# A nanobody against peptide-methionine (R)-S-oxide reductase

A phenylalanine stands in a loop of the target, just after a methionine and a proline, offering a binder an aromatic ring on an oily ridge. The target is a bacterial peptide-methionine (R)-S-oxide reductase, an enzyme that repairs oxidized methionine, and the binder is a nanobody. All structures and binding outcomes here come from computation, not from measurement.

Target sequence: MKKDKEYWKKNLDKMSYEVLRNAATEMPFSGKYNMFFDNGLYKCKGCGNVLFDSKSKFDSGCGWPSFDECIKGSIIYKEDNSLNRKRTEILCSNCDGHLGHVFDDGPTETGLRYCVNSASLNFKKD

Starting nanobody: DVQLVESGGGSVQAGGSLRLSCAASGRTFSTDIYAWFRQAPGKEREFVVAIERDGSRTSYADSVKGRFTISVDNAKDTVYLQMNSLKPEDTAVYYCAAIRLDPSGMGVTIYWGLGTQVTVSS

Modelled complex:
Amino acid sequence: MKKDKEYWKKNLDKMSYEVLRNAATEMPFSGKYNMFFDNGLYKCKGCGNVLFDSKSKFDSGCGWPSFDECIKGSIIYKEDNSLNRKRTEILCSNCDGHLGHVFDDGPTETGLRYCVNSASLNFKKD
Amino acid sequence: DVQLVESGGGSVQAGGSLRLSCAASGRTFSTDIYAWFRQAPGKEREFVVAIERDGSRTSYADSVKGRFTISVDNAKDTVYLQMNSLKPEDTAVYYCAAIRLDPSGMGVTIYWGLGTQVTVSS
């Protein structure tokens, strides 16, 4: 999906634009999905691509929404060295919007913690 | 590492105002974010507002936007919460928090205050 800067500014609130297009990170605990566990699907707020199922969501205590698994094919992974540390950035596979990072310190059987900005997500209730 | 003491709580009528203070001491320079949380009886502690210590960014819960204002005075290591147009649903114990961000990103250490009671009567 290819759109210009004015499309994204028009269609996204400021925080979502900064997260999705400029890789900003929302303040911890501030996101509406941080302590939110209703059943449903999490979509990219930019393009509507389905990214996570609520069944994969868990409380990590870190201040951001956390998932132990993504929807197959929904995520692009990129190496990120920006904090003098090697991290794996996660992007929406459809619009390349920045979502957050994935870590291998997850507490469940997958061993993964997808750590995602609420501002990059839109929830659809079952 | 950081000790936090809240003050300014009390009882007010709906529509009234209160100003909470949070005095920080200890290793305050290591704090990245100050925040207020609240916990109503029988409910989980919930986020109210946060401010980066240098004042550059704030974030408010939707339920308090336009009514509450956070500020920080780093010369006094004191955080303030101005609460206007108070409603009975704002009744809770209010906790100040000092948050240090993990250098690895997306991890935190939190220091909590003891809390101050705010009661809003209709």

Numbering runs sequentially along each chain, without an antibody scheme. The ridge is the target's Met27, Pro28 and Phe29. At the start, the binder's Ile33, Ala50 and Arg57 meet the methionine, while its Phe37, Phe47, Ile99, Val108 and Ile110 gather around the phenylalanine. The CDR3 loop reaches on toward the target's Trp64, Arg85 and Phe103.

Each step mutates the current lead, the best nanobody so far, and is judged against it.

## CDR2 and the middle of CDR3

Step 1. What happens on changing arginine 57 to asparagine in CDR2?

Prediction: The modelled interface deteriorates. Arginine hydrogen-bonds to the backbone of the target's Thr25 and lies against its Met27. Asparagine, probably too short for either role, loses the bond and only grazes the methionine.

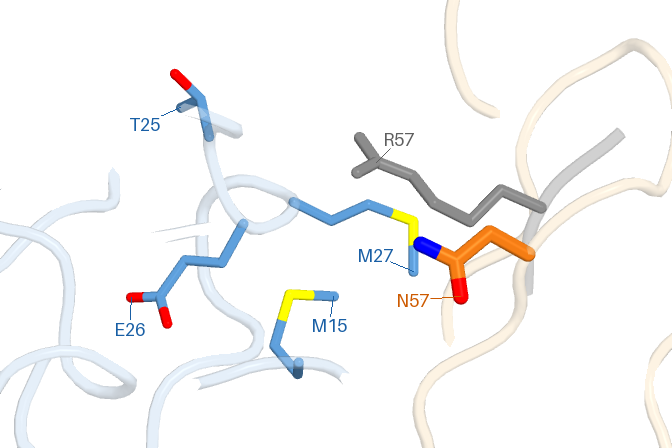
Arginine 57 to asparagine near the target's Thr25 and Met27, with the old side chain gray, the new one orange and target residues blue. Dashes in these pictures mark polar contacts in a single prediction; some don't hold up in repeat predictions, and the text doesn't count them.

Step 2. What comes of mutating proline 103 to serine in CDR3?

Prediction: There is no appreciable change, and the current lead stays. Both residues merely brush the target's Leu83 and Arg85, which suggests that proline's rigid ring contributes little here.

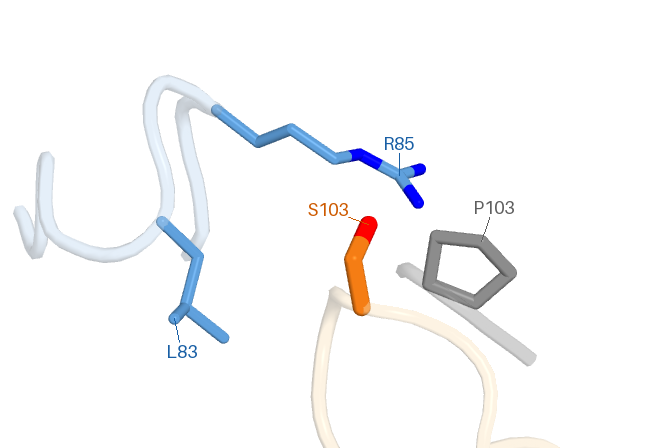
Proline 103 to serine beside the target's Leu83 and Arg85.

Step 3. How does arginine 57 to histidine fare together with serine 59 to aspartate?

Prediction: The pair comes out far behind, with no reliable placement on the target. The lead's Arg57 holds the target's Thr25 and Met27, and its Ser59 skims Met27 and Ser30. Losing arginine's reach or putting a negative charge near the methionine could each be responsible.

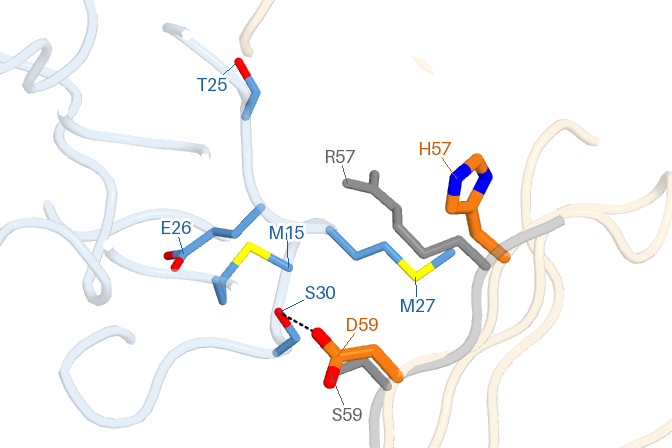
Arginine 57 to histidine and serine 59 to aspartate, with the target's Thr25, Met27 and Ser30.

Step 4. What about arginine 57 to leucine?

Prediction: Modelled binding is weaker. Leucine still rests on the target's Met27, but its hydrocarbon side chain cannot bond to the Thr25 backbone. Packing alone seems not to replace arginine.

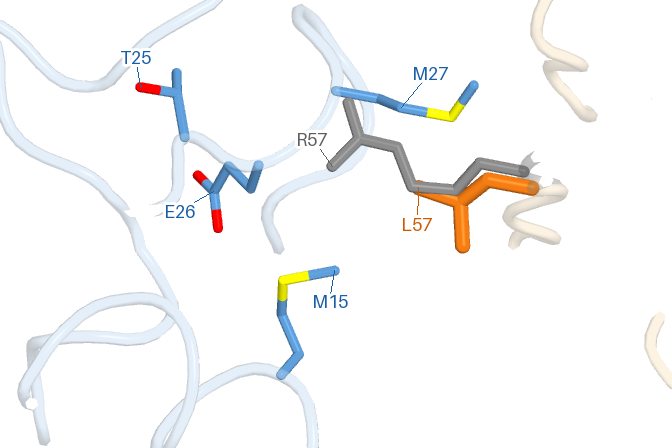
Arginine 57 to leucine near the target's Thr25 and Met27.

Step 5. What follows from proline 103 to isoleucine?

Prediction: The modelled interface improves, and this becomes the current lead. Isoleucine settles against the target's Leu83, which proline hardly reaches. The binder's Ser104 also gains a hydrogen bond to the target's Arg85, and its Met106 meets the target's His101. Since serine made no difference, the gain probably comes from a larger hydrophobic side chain more than from removing proline.

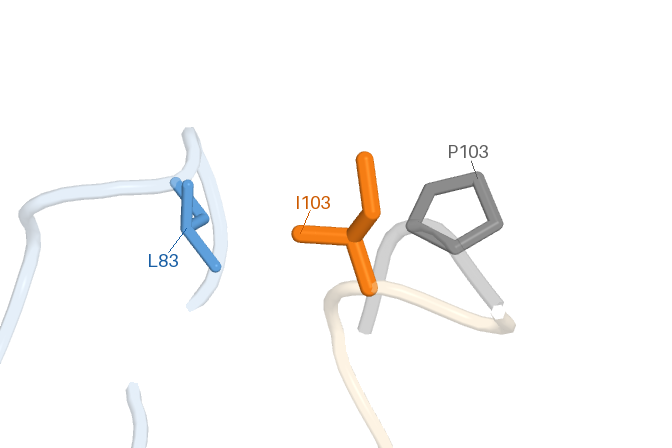
Proline 103 to isoleucine beside the target's Leu83.

## Around the target's Met27 and Arg85

Step 6. What is the effect of serine 59 to threonine in CDR2?

Prediction: It falls behind the current lead. Threonine presses on the target's Ser30, which serine only skims, but in CDR3, Ile103 leaves the target's Leu83 and Ser104 loses its bond to Arg85. The extra methyl group may shift how the whole nanobody sits.

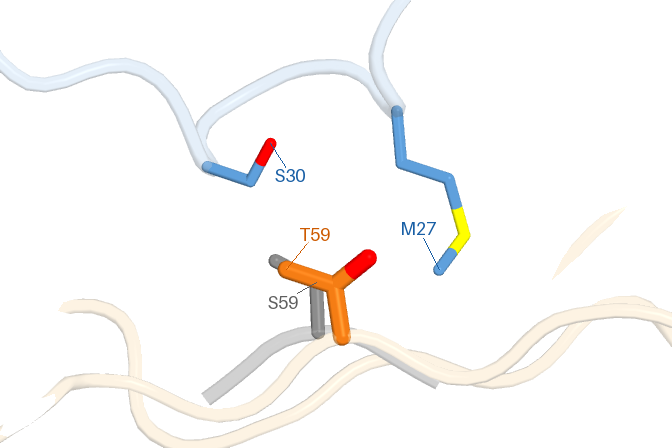
Serine 59 to threonine near the target's Met27 and Ser30.

Step 7. How does the design respond to isoleucine 33 to arginine in CDR1?

Prediction: The modelled interface deteriorates sharply, and no dependable pose emerges. Isoleucine covers the target's Met27 and Pro28. A long, charged side chain is probably hard to bury against these nonpolar residues.

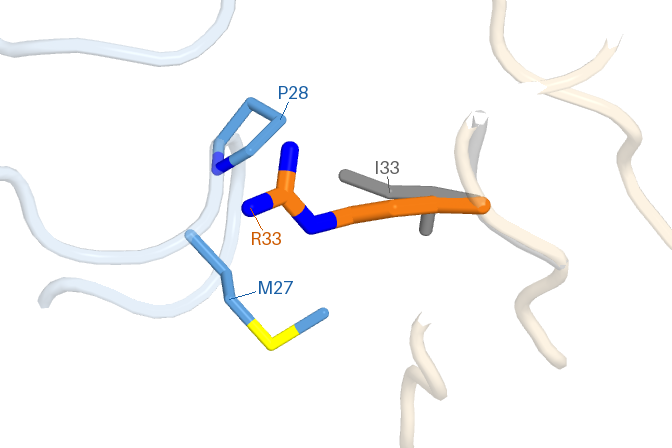
Isoleucine 33 to arginine, overlaid on the earlier design's pose, with the target's Met27 and Pro28.

Step 8. What if arginine 57 to serine accompanies serine 104 to glycine?

Prediction: Computed binding is much weaker. Ser57 loses the bond to the target's Thr25 and scarcely reaches Met27. Gly104 gives up both packing and a hydrogen bond with the target's Arg85, and the binder's Met106 leaves the target's His101. Two separate holds go together, so neither mutation can take all the blame.

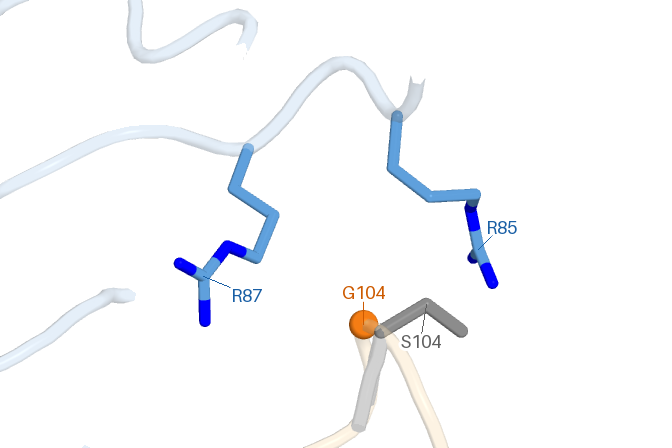
Serine 104 to glycine near the target's Arg85 and Arg87.

## CDR3, from the target's Arg113 to Phe29

Step 9. What does glycine 105 to glutamine do?

Prediction: It comes out ahead and is carried forward. The binder's backbone keeps its hydrogen bond to the target's Arg113, while the new side chain lies against the target's Phe103. Glutamine appears to add contact surface without disturbing the existing bond.

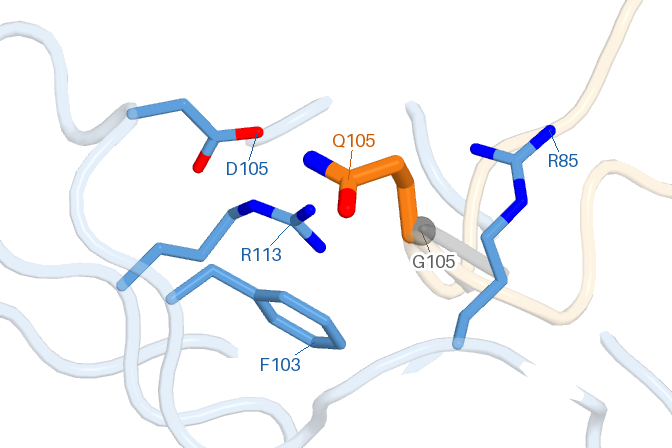
Glycine 105 to glutamine among the target's Arg85, Phe103, Asp105 and Arg113.

Step 10. How do glycine 107 to tryptophan and valine 108 to threonine perform together?

Prediction: Modelled binding is stronger, and both mutations join the current lead. Where glycine makes only glancing contact, tryptophan leans on the target's Cys62 and Asp105 and hydrogen-bonds to the aspartate. Threonine, shaped much like valine, keeps the packing on the target's Pro28, Phe29, Cys62 and Trp64, and its hydroxyl allows a bond to the Cys62 backbone. The binder's Leu101 moves from the target's Pro28 to Trp64. Either mutation, or both, may supply the gain.

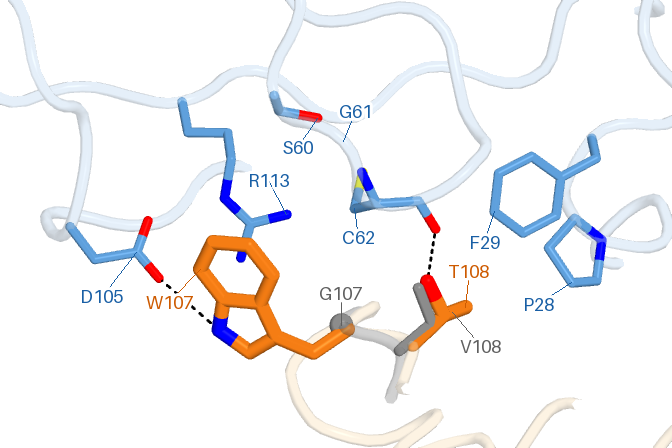
Glycine 107 to tryptophan and valine 108 to threonine, with the target's Pro28, Phe29, Cys62 and Asp105.

Step 11. Where does isoleucine 99 to methionine leave the design?

Prediction: It ends up behind. Methionine still touches the target's Phe29, but its neighbours rearrange. The binder's Leu101 slides back to the target's Pro28, Ile103 meets Trp64, and Thr108 loses its packing on Pro28 and Cys62. Isoleucine's compact, branched shape may support the loop better than a flexible chain.

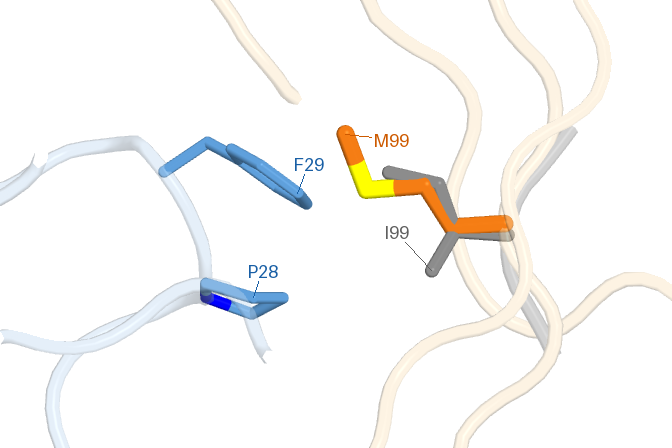
Isoleucine 99 to methionine beside the target's Pro28 and Phe29.

Step 12. And isoleucine 99 to aspartate?

Prediction: The modelled interface deteriorates greatly. Aspartate barely reaches the target's Phe29, the binder's Trp107 loses its bond to the target's Asp105, and Thr108 no longer packs against Cys62. New contacts from the binder's Ile103 and Met106 do not compensate. A small, charged group seems a poor partner for the aromatic ring.

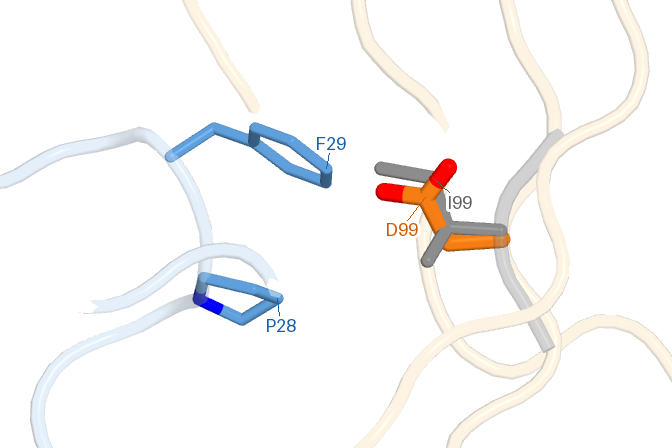
Isoleucine 99 to aspartate beside the target's Pro28 and Phe29.

Step 13. What results from alanine 50 to proline plus serine 104 to histidine?

Prediction: Computed binding is weaker. Position 50 in CDR2 still meets the target's Met27, and position 104 still meets its Leu83 and Arg85. The contacts do not explain the decline or show which mutation causes it.

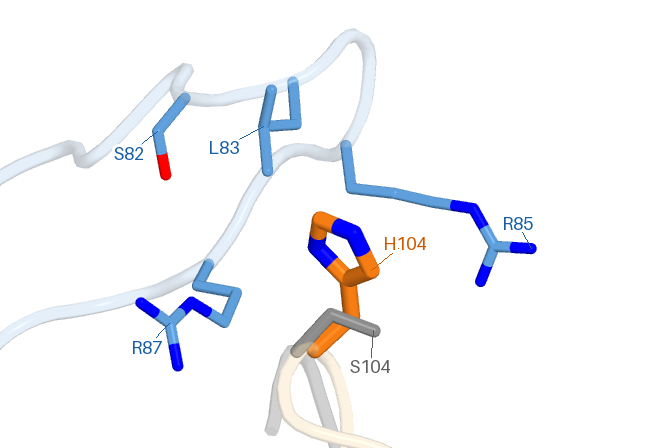
Serine 104 to histidine near the target's Leu83, Arg85 and Arg87.

Step 14. How does threonine 108 to tyrosine compare?

Prediction: It lands far behind. Tyrosine keeps contact with the target's Phe29 and Cys62 but leaves Pro28 and Trp64, and it bonds to the backbone of Gly61 instead of Cys62. The binder's Leu101 shifts from the target's Trp64 to Pro28, and Ile110 comes off Phe29. The ring is probably too bulky for a space that takes valine or threonine.

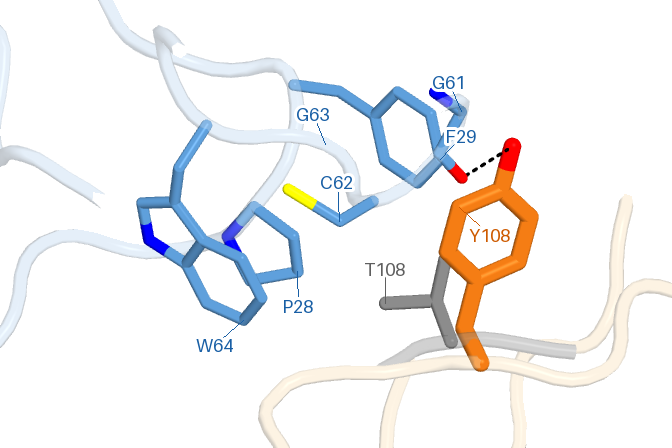
Threonine 108 to tyrosine among the target's Pro28, Phe29, Gly61, Cys62 and Trp64.

## Both sides of the ridge

Step 15. What happens with serine 59 to isoleucine?

Prediction: The modelled interface deteriorates, even though isoleucine makes fuller contact with the target's Met27 and Ser30. The contacts offer no direct explanation. Taken with threonine, the result suggests that a larger, branched residue fits poorly here.

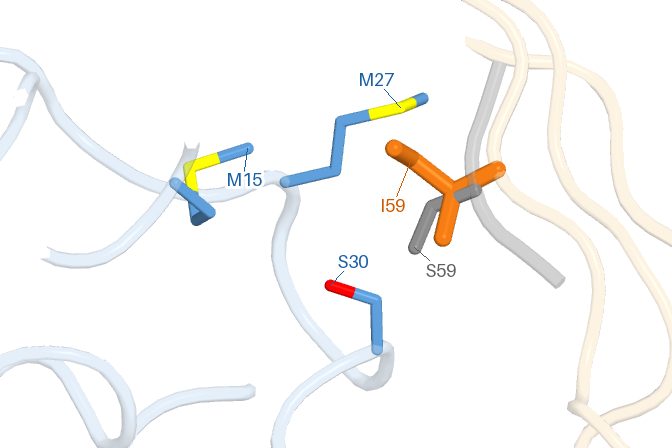
Serine 59 to isoleucine near the target's Met27 and Ser30.

Step 16. How does arginine 57 to leucine behave in the current lead?

Prediction: Modelled binding is weaker, as in step 4. Leucine keeps the target's Met27 and forfeits the bond to Thr25. The remodelled CDR3 apparently does not make that bond dispensable.

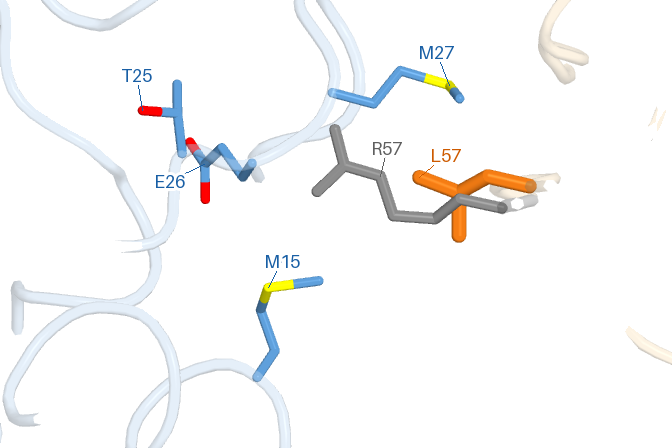
Arginine 57 to leucine with the target's Met15, Thr25, Glu26 and Met27.

Step 17. What comes of leucine 101 to serine with isoleucine 110 to tyrosine?

Prediction: The pair trails by a wide margin. Ser101 has no lasting contact where leucine rests on the target's Trp64. Tyr110 stays on the target's Phe29 and adds a bond to the Cys62 backbone. Although the binder's Glu52 and Gln105 gain contacts, its Ile33, Phe47 and Ile99 lose the target's Met27, Ser30 and Phe29, respectively. The grip on the ridge seems to loosen, through either mutation or both.

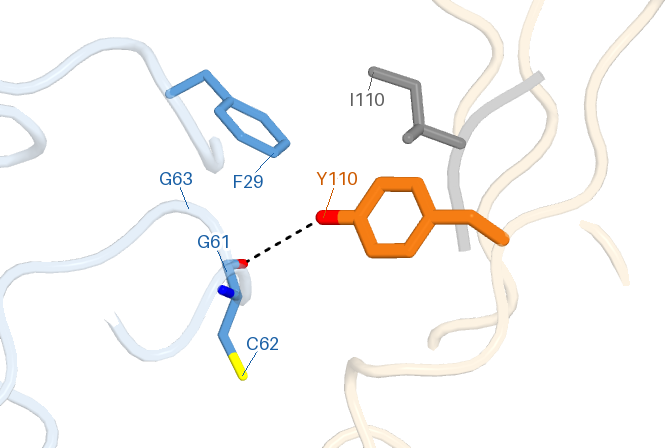
Isoleucine 110 to tyrosine near the target's Phe29, Gly61, Cys62 and Gly63.

## What the target asks of a binder

The best design overall comes from step 10. It carries proline 103 to isoleucine, glycine 105 to glutamine, glycine 107 to tryptophan and valine 108 to threonine. Its predicted binding is far stronger than the starting nanobody's, and its interface is modelled with confidence.

Final nanobody: DVQLVESGGGSVQAGGSLRLSCAASGRTFSTDIYAWFRQAPGKEREFVVAIERDGSRTSYADSVKGRFTISVDNAKDTVYLQMNSLKPEDTAVYYCAAIRLDISQMWTTIYWGLGTQVTVSS

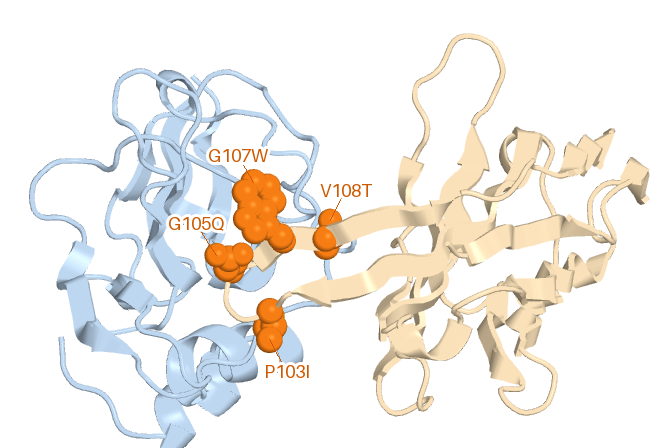
The final complex, with the target pale blue, the binder pale orange and side chains that differ from the start as orange spheres.

The predictions favor a close-fitting, nonpolar cover for the target's ridge. The binder's Ile33 and Ala50 lie over Met27, while Phe37, Phe47, Ile99 and Ile110 surround Phe29. At the edge, they favor arginine at binder position 57, which both packs on Met27 and reaches the Thr25 backbone, and a small serine at 59.

In CDR3, they favor a hydrophobic side chain at 103 and glutamine at 105, although their partners shift. In the final model, Ile103 lies on the target's Thr25 and bonds through its backbone to Arg87, and Gln105 rests on Arg85. The backbones of Gln105 and Met106 hold the target's Arg113, and Leu101 and Met106 cover its Trp64. Trp107 and Thr108 are favored as a pair, combining packing with hydrogen bonds to the target's Asp105 and Cys62 backbone.

The predictions argue against charge at binder positions 33 and 99, a flexible methionine at 99, shorter replacements for Arg57, branched residues at 59 and a bulky ring at 108. An added contact is a poor bargain in these models when it displaces the neighbours already holding the target.